The starting design is a nanobody of 124 residues, and it finds no reliable way to sit on its target, a helix-turn-helix type 11 domain-containing protein from Mesorhizobium. Nothing here has been assayed: structures and effects on binding alike are a model's predictions.

Target sequence: MPGLREAKTFEVLTALGDHEVTTAQKLAARVKVSERTIYRYIRDLRSAGAPILSEAGLGYQLRKRGSSNG

Starting binder: QVQLQESGGGLVQAGGSLKLSCTASGLSIEYINIGWFRQIARKKREFVASIRASDGSTNYLDSVKGRFIISRDDAKNTLYLQMNSLKPEDTAVYYCAAALPYISLPYSEDNGYWGQGTQVTVSS

Predicted starting complex, target first:
């Protein structure tokens, strides 16, 4: 079984899995953590290679791999 | 929620081959460390093979290296283990495991998601 922090971090990655732009506020509410915790989780995921884009004033988006033709 | 589902186990003669599959749902396997473990009854789970999310590099238990091949199909969200030259000592329940990309495999059972397992039995 994963630890609580790891389960919450997987929830963030899952929430971004529809590849839509999602705010830190919405992620925090969905995952039931603070926005500061969302920023930390996003930073950790990005540093490990997850292609999470930051959209100023809008939020975060997980890019589909292989979507360059669209 | 992340779920992992193994398939492809069965009974095979020594020297034979099997190919295991692990299909993930709720998360793309491109973004996670993913791998195979096995468990002989009443023993600790043993690392078998993994693929690192960051660079796609593979790692193998020494006793299976050259006989087992880990691979993945990102379009099908499925991890594979091709097992060749099977020996009776390969008999075990095989588990698929996933971890966040900054948590290395192999690891203990404390830090990831696990499938339900698929039985592989190698007869002499």
């Amino acid at each position: 079984m994963p630890g609580l922090r790891e389960a919450k971090t997987f929830e963030v990655l899952t929430a971004l899995g529809d590849h839509e732009v999602t705010t830190a506020q919405k992620l925090a509410a969905r995952v039931k953590v603070s926005e500061r915790t969302i920023y930390r989780y996003i930073r950790d995921l990005r540093s490990a290679g997850a292609p999470i884009l930051s959209e100023a004033g809008l939020g975060y988006q997980l890019r589909k791999r292989g979507s360059s033709n669209g | 929620q992340v779920q992992l589902q193994e398939s492809g186990g069965g009974l095979v003669q020594a020297g034979g081959s099997l190919k295991l599959s692990c299909t993930a749902s709720g998360l793309s396997i491109e973004y996670i460390n993913i791998g195979w473990f096995r468990q002989i009854a009443r023993k600790k789970r043993e690392f078998v093979a993994s693929i690192r999310a960051s660079d796609g590099s593979t790692n193998y238990l020494d006793s299976v290296k050259g006989r087992f091949i880990i691979s993945r199909d990102d379009a099908k969200n499925t991890l594979y283990l091709q097992m060749n030259s099977l020996k009776p000592e390969d008999t075990a329940v095989y588990y698929c495991a996933a971890a966040l990309p900054y948590i290395s495999l192999p690891y203990s059972e404390d830090n990831g998601y696990w499938g339900q397992g698929t039985q592989v039995t190698v007869s002499s």

Residues are numbered sequentially along each chain, not by an antibody scheme. Replacements are always in the binder, and each candidate is built on the running best.

The first candidate is I32M+P101R, in CDR1 and CDR3, and predicted binding decreases. It brings in a flexible hydrophobic side chain and a positive charge. Neither it nor the start has a settled pose, so contacts cannot explain the decline.

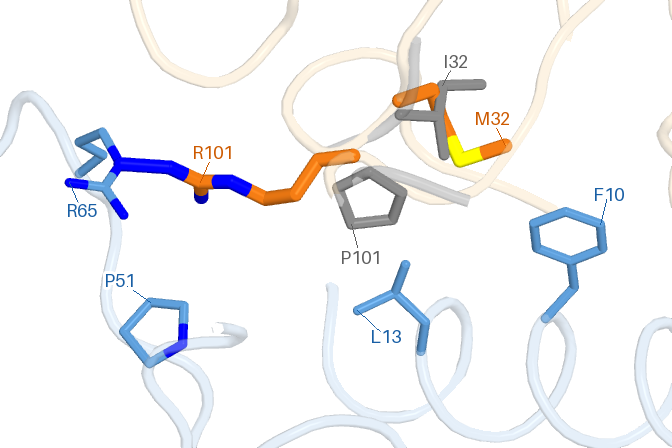
I32M+P101R near target F10, L13, P51 and R65, with the old binder laid onto the new pose, old side chains gray, new ones orange and target residues blue. Dashes in these pictures mark polar contacts in a single prediction; the text goes by what most predictions agree on, which may be fewer bonds.

Next is Y31I+D110Y, and the computed verdict is an impaired binder. CDR1 gives up an aromatic ring while CDR3 trades a charge for one. The placement stays uncertain, leaving no contacts to interpret.

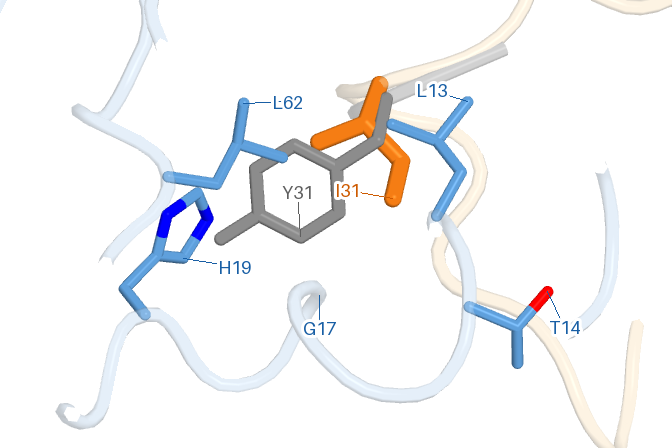
Y31I near target L13, T14, G17, H19 and L62, with the old binder laid onto the new pose.

With I32L+G112A, predicted affinity turns out far higher, and a defined pose appears. Binder L32 rests on F10 and L13, hydrophobic residues of a target helix, while A112 in CDR3 only brushes target M1 and P2. Leucine branches farther from the backbone than isoleucine and may fit this patch better, though the replacements are not tested apart. Both carry forward in the new running best.

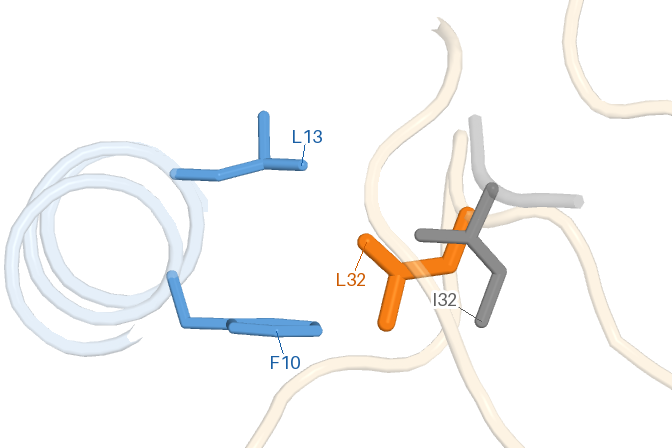
I32L beside target F10 and L13.

For L32W+A112M, modelled binding moves sharply downward. The pose dissolves, taking with it the contacts of binder L32 with target F10 and L13 and the light touch of binder A112. Both new side chains are larger, so crowding at either site is plausible.

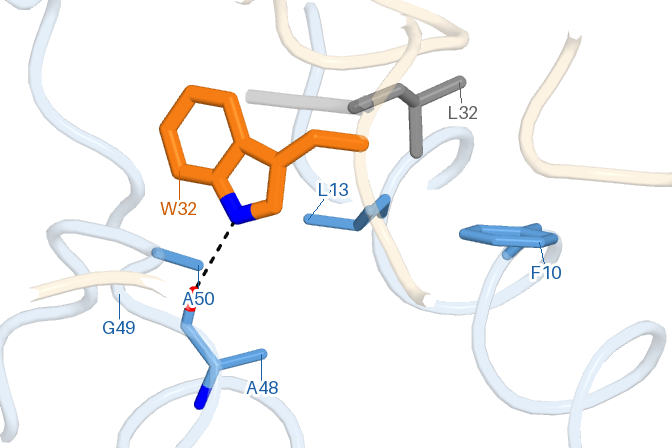
L32W with target F10, L13, A48, G49 and A50.

Against the running best, Y31Q is predicted to be much the weaker binder. Binder Y31 lies against target A50, P51, L62 and R65 and hydrogen-bonds to the backbone of R63 and R65. With glutamine, no dependable pose remains. Since glutamine can also form hydrogen bonds, this lone replacement suggests that the broad ring is what matters.

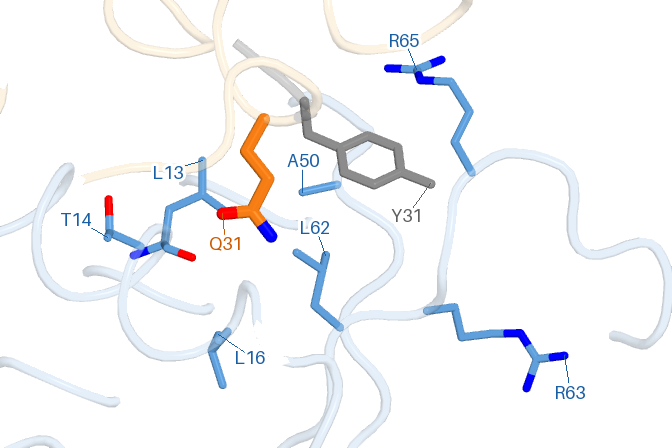
Y31Q laid onto the earlier design's pose, with target L13, A50, L62, R63 and R65.

The binder with L27D+A99D is expected to bind far less avidly, and its placement becomes uncertain. In the running best, L27 of CDR1 leans on target F10 and A99 of CDR3 grazes it. Carboxylates probably suit this nonpolar ring poorly, because they would shed water without gaining a partner.

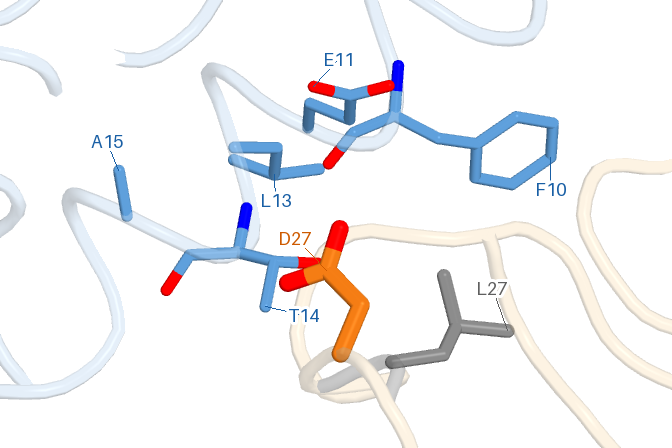
L27D laid onto the earlier design's pose, with target F10, L13 and T14.

L27F gives a decrease in predicted binding. Where leucine sits firmly on target F10, phenylalanine only skims F10 and T14, and the neighbouring binder S28 loses its backbone hydrogen bond to target T14. Hydrophobicity alone seems insufficient here, as the rigid ring may nudge the loop out of place.

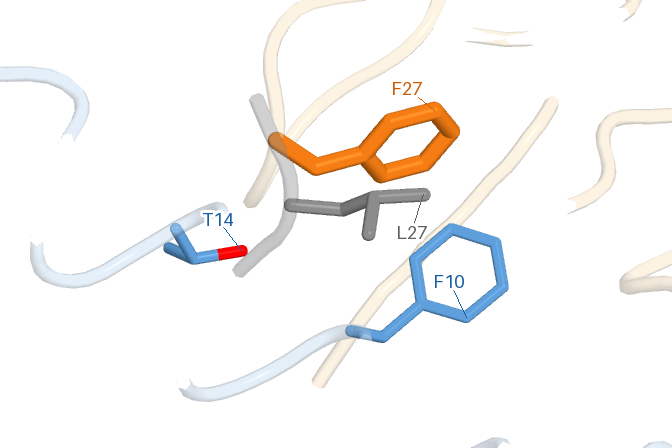
L27F beside target F10 and T14.

The candidate P101M+Y102F is judged a severely impaired binder by the model, with no stable placement. These CDR3 positions cover another target helix, with P101 against target L45 and A48 and Y102 against target D44 and A48. Losing proline's rigidity or tyrosine's hydroxyl could each be responsible.

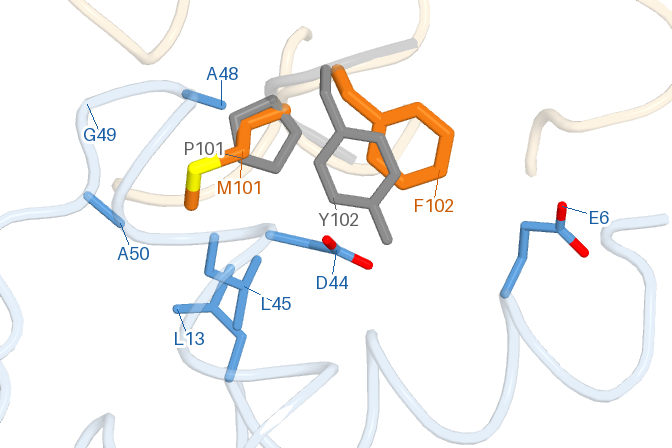
P101M+Y102F laid onto the earlier design's pose, with target D44, L45 and A48.

After G26S+Y31F, computed affinity is higher. In CDR1, S26 gives up glycine's faint contact with target T14. Binder F31 keeps the ring against target P51, L62 and R65, but loses the A50 contact and tyrosine's hydrogen bonds. Those bonds appear dispensable, although the contacts do not explain the gain. Both replacements join the running best.

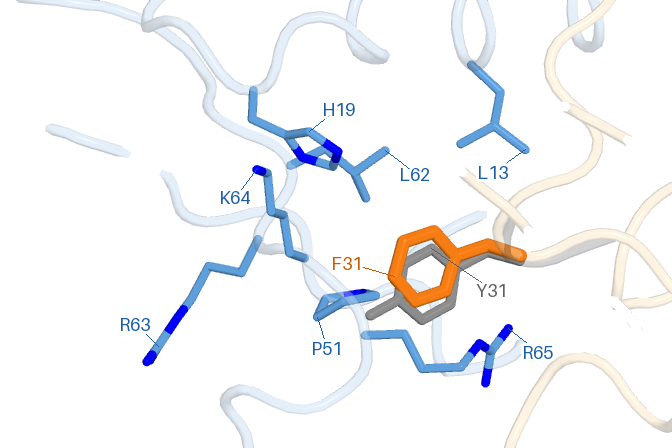
Y31F with target P51, L62, R63 and R65.

For S28A+S54E, the predicted direction is downward. Binder A28 no longer makes serine's backbone hydrogen bond to target T14, while position 54 in CDR2 just grazes target A48 before and after. Alanine has the same backbone groups, so the lost bond may reflect a shifted loop. A cost from the new charge is also possible.

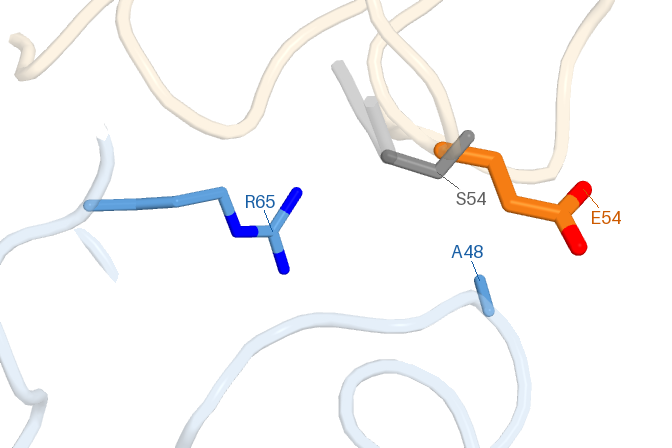
S54E with target A48 and R65.

Compared with the running best, P101D+Y102F is probably far weaker in binding, as modelled. The pose is lost, along with the CDR3 contacts to target D44, L45 and A48. Aspartate would put a charge by nonpolar L45 and A48, but Y102F is present in both candidates that alter P101, so the proline's own contribution stays unresolved.

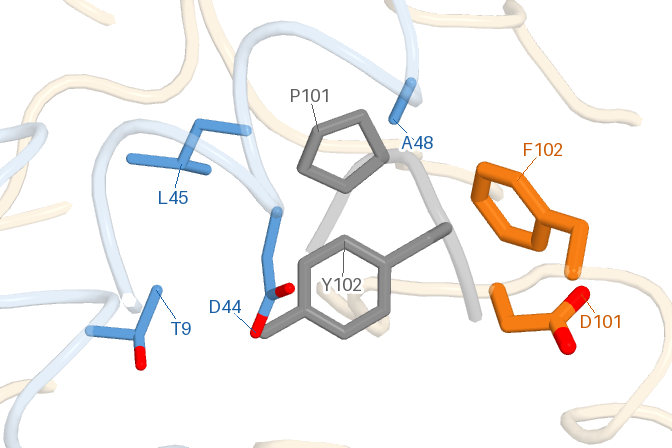
P101D+Y102F laid onto the earlier design's pose, with target D44, L45 and A48.

S28H+D110V is expected to bind about as avidly as the running best. Binder H28 keeps the backbone bond to target T14 and adds packing on T14 and G17. Position 110 brushes target M1, P2 and G3 as either aspartate or valine. Extra contact evidently need not bring a net gain, and neither replacement is kept.

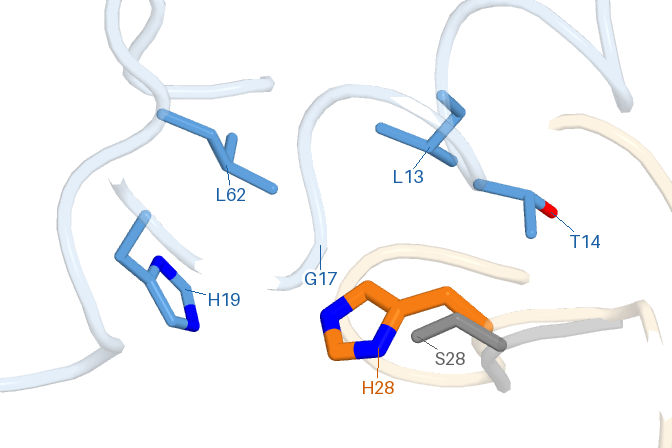
S28H with target T14, G17 and H19.

F31W brings a large increase in predicted binding. Tryptophan retains the contacts with target P51, L62 and R65, reaches L13 as well, and hydrogen-bonds to the backbone of R63. Binder framework residue R72 also comes to rest against target R65. The larger ring probably fills the site more fully while offering its NH as a donor. This single replacement enters the running best.

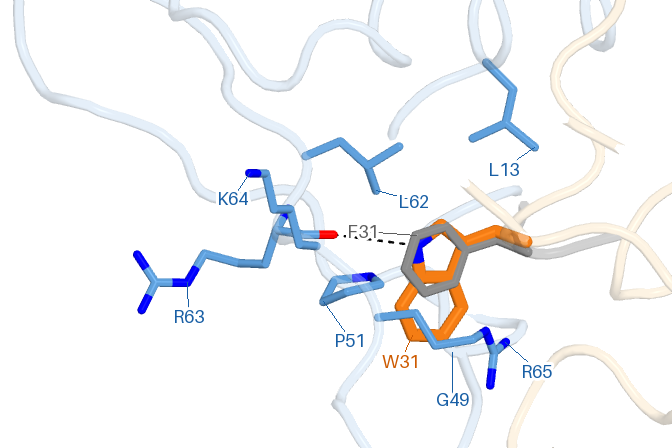
F31W with target L13, P51, L62, R63 and R65.

For D55S+L100N, the modelled verdict is a greatly impaired binder, without a settled pose. Binder D55 in CDR2 has only a glancing contact with target R65, whereas L100 in CDR3 nestles against target E6, T9 and F10. A polar amide in that leucine's place is the likelier problem, though removing a negative charge near R65 may contribute.

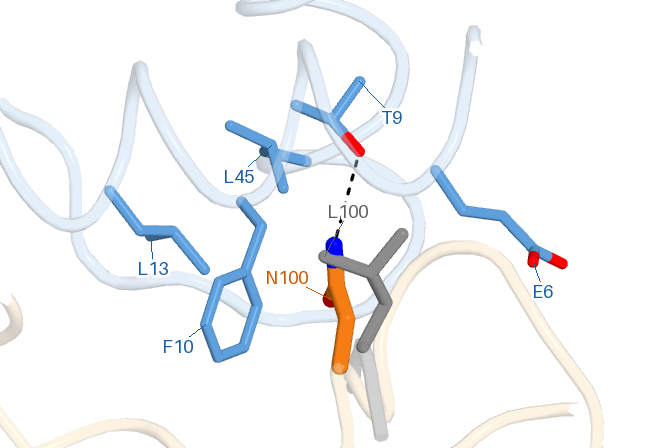
L100N with target E6, T9, F10, L13 and L45.

Following E30Q+D110V, predicted affinity is much lower. In CDR1, Q30 keeps glutamate's packing and backbone-involving hydrogen bonds with target R65 but loses the bond to target H19. Binder S28 also lets go of target T14, and W31 of target L13. A new salt bridge from binder D74 to target R65 does not compensate, and V110 only skims the target's N terminus. Since D110V also appears in a neutral candidate, suspicion falls on E30Q, whose amide may partner histidine less well than a carboxylate.

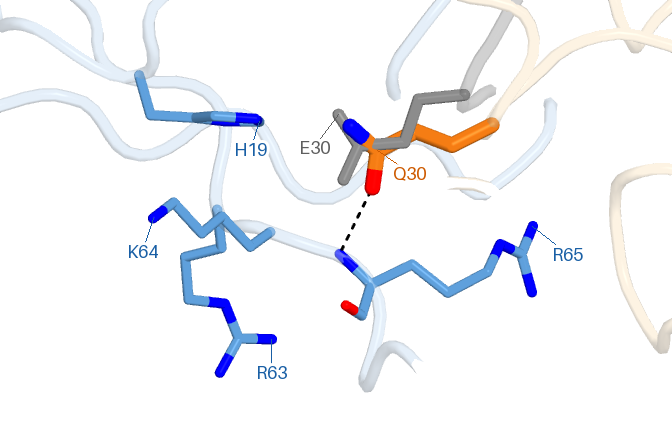
E30Q with target H19, R63, K64 and R65.

With W31V+P101F, computed binding heads steeply downward and no clear pose survives. Valine is probably too small to span target L13, P51, L62 and R65, and its side chain cannot hydrogen-bond to R63. Phenylalanine may also crowd target L45 and A48, where proline fits.

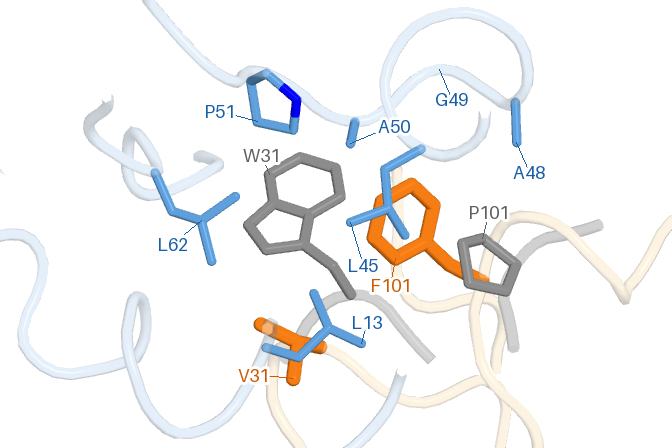
W31V+P101F laid onto the earlier design's pose, with target L13, L45, A48, P51 and L62.

The E30D+W31N candidate is predicted to be by far the weaker binder, and it cannot be placed reliably. Aspartate keeps the charge but may be too short to reach target H19. Asparagine removes the ring that lies on target L13, P51, L62 and R65, echoing Y31Q.

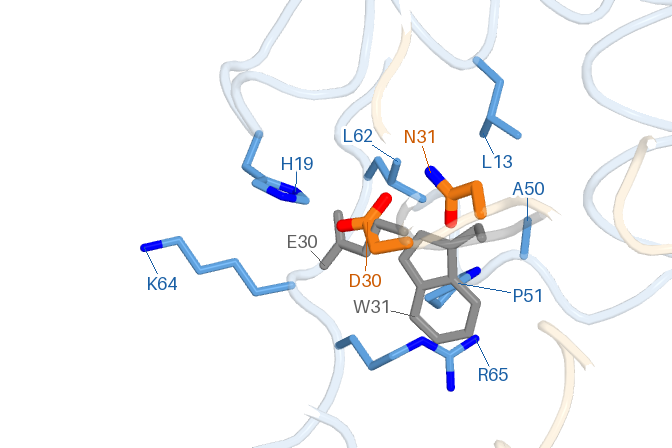
E30D+W31N laid onto the earlier design's pose, with target L13, H19, P51, L62 and R65.

The best design overall carries G26S+Y31W+I32L+G112A. It has a well-defined modelled interface and is predicted to bind far better than the start.

Final binder: QVQLQESGGGLVQAGGSLKLSCTASSLSIEWLNIGWFRQIARKKREFVASIRASDGSTNYLDSVKGRFIISRDDAKNTLYLQMNSLKPEDTAVYYCAAALPYISLPYSEDNAYWGQGTQVTVSS

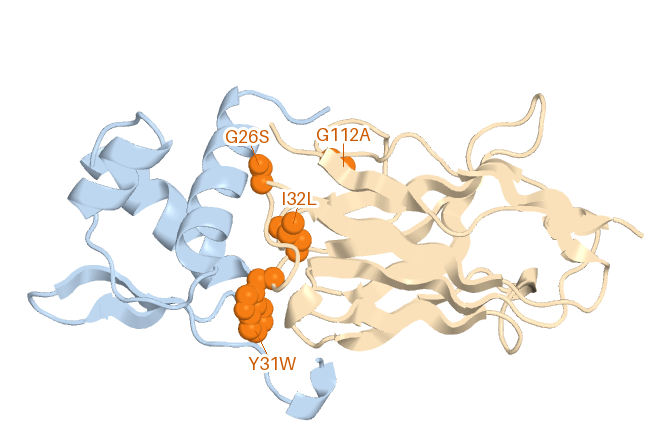
The whole final complex, with the target pale blue, the binder pale orange and the side chains that differ from the start as orange spheres.

For this target, the predictions favor an interface built mainly on CDR1 and CDR3. The clearest preference is an aromatic ring at binder position 31, best of all tryptophan, against target L13, P51, L62 and R65. Around target F10, they favor leucines at binder positions 27, 32 and 100, with binder Y113 also touching the ring. Binder P101 and Y102 are worth keeping over target D44, L45 and A48, though the evidence for them, and for L32 and L100, comes from paired replacements.

At the polar edge, the predictions favor glutamate at binder position 30, reaching target H19 and R65, and a residue at 28, serine or histidine, that preserves the backbone bond to target T14. They argue against non-aromatic side chains at 31, bulky rings at 27 or 32, and charged or polar groups on the hydrophobic patches around target F10 and L45.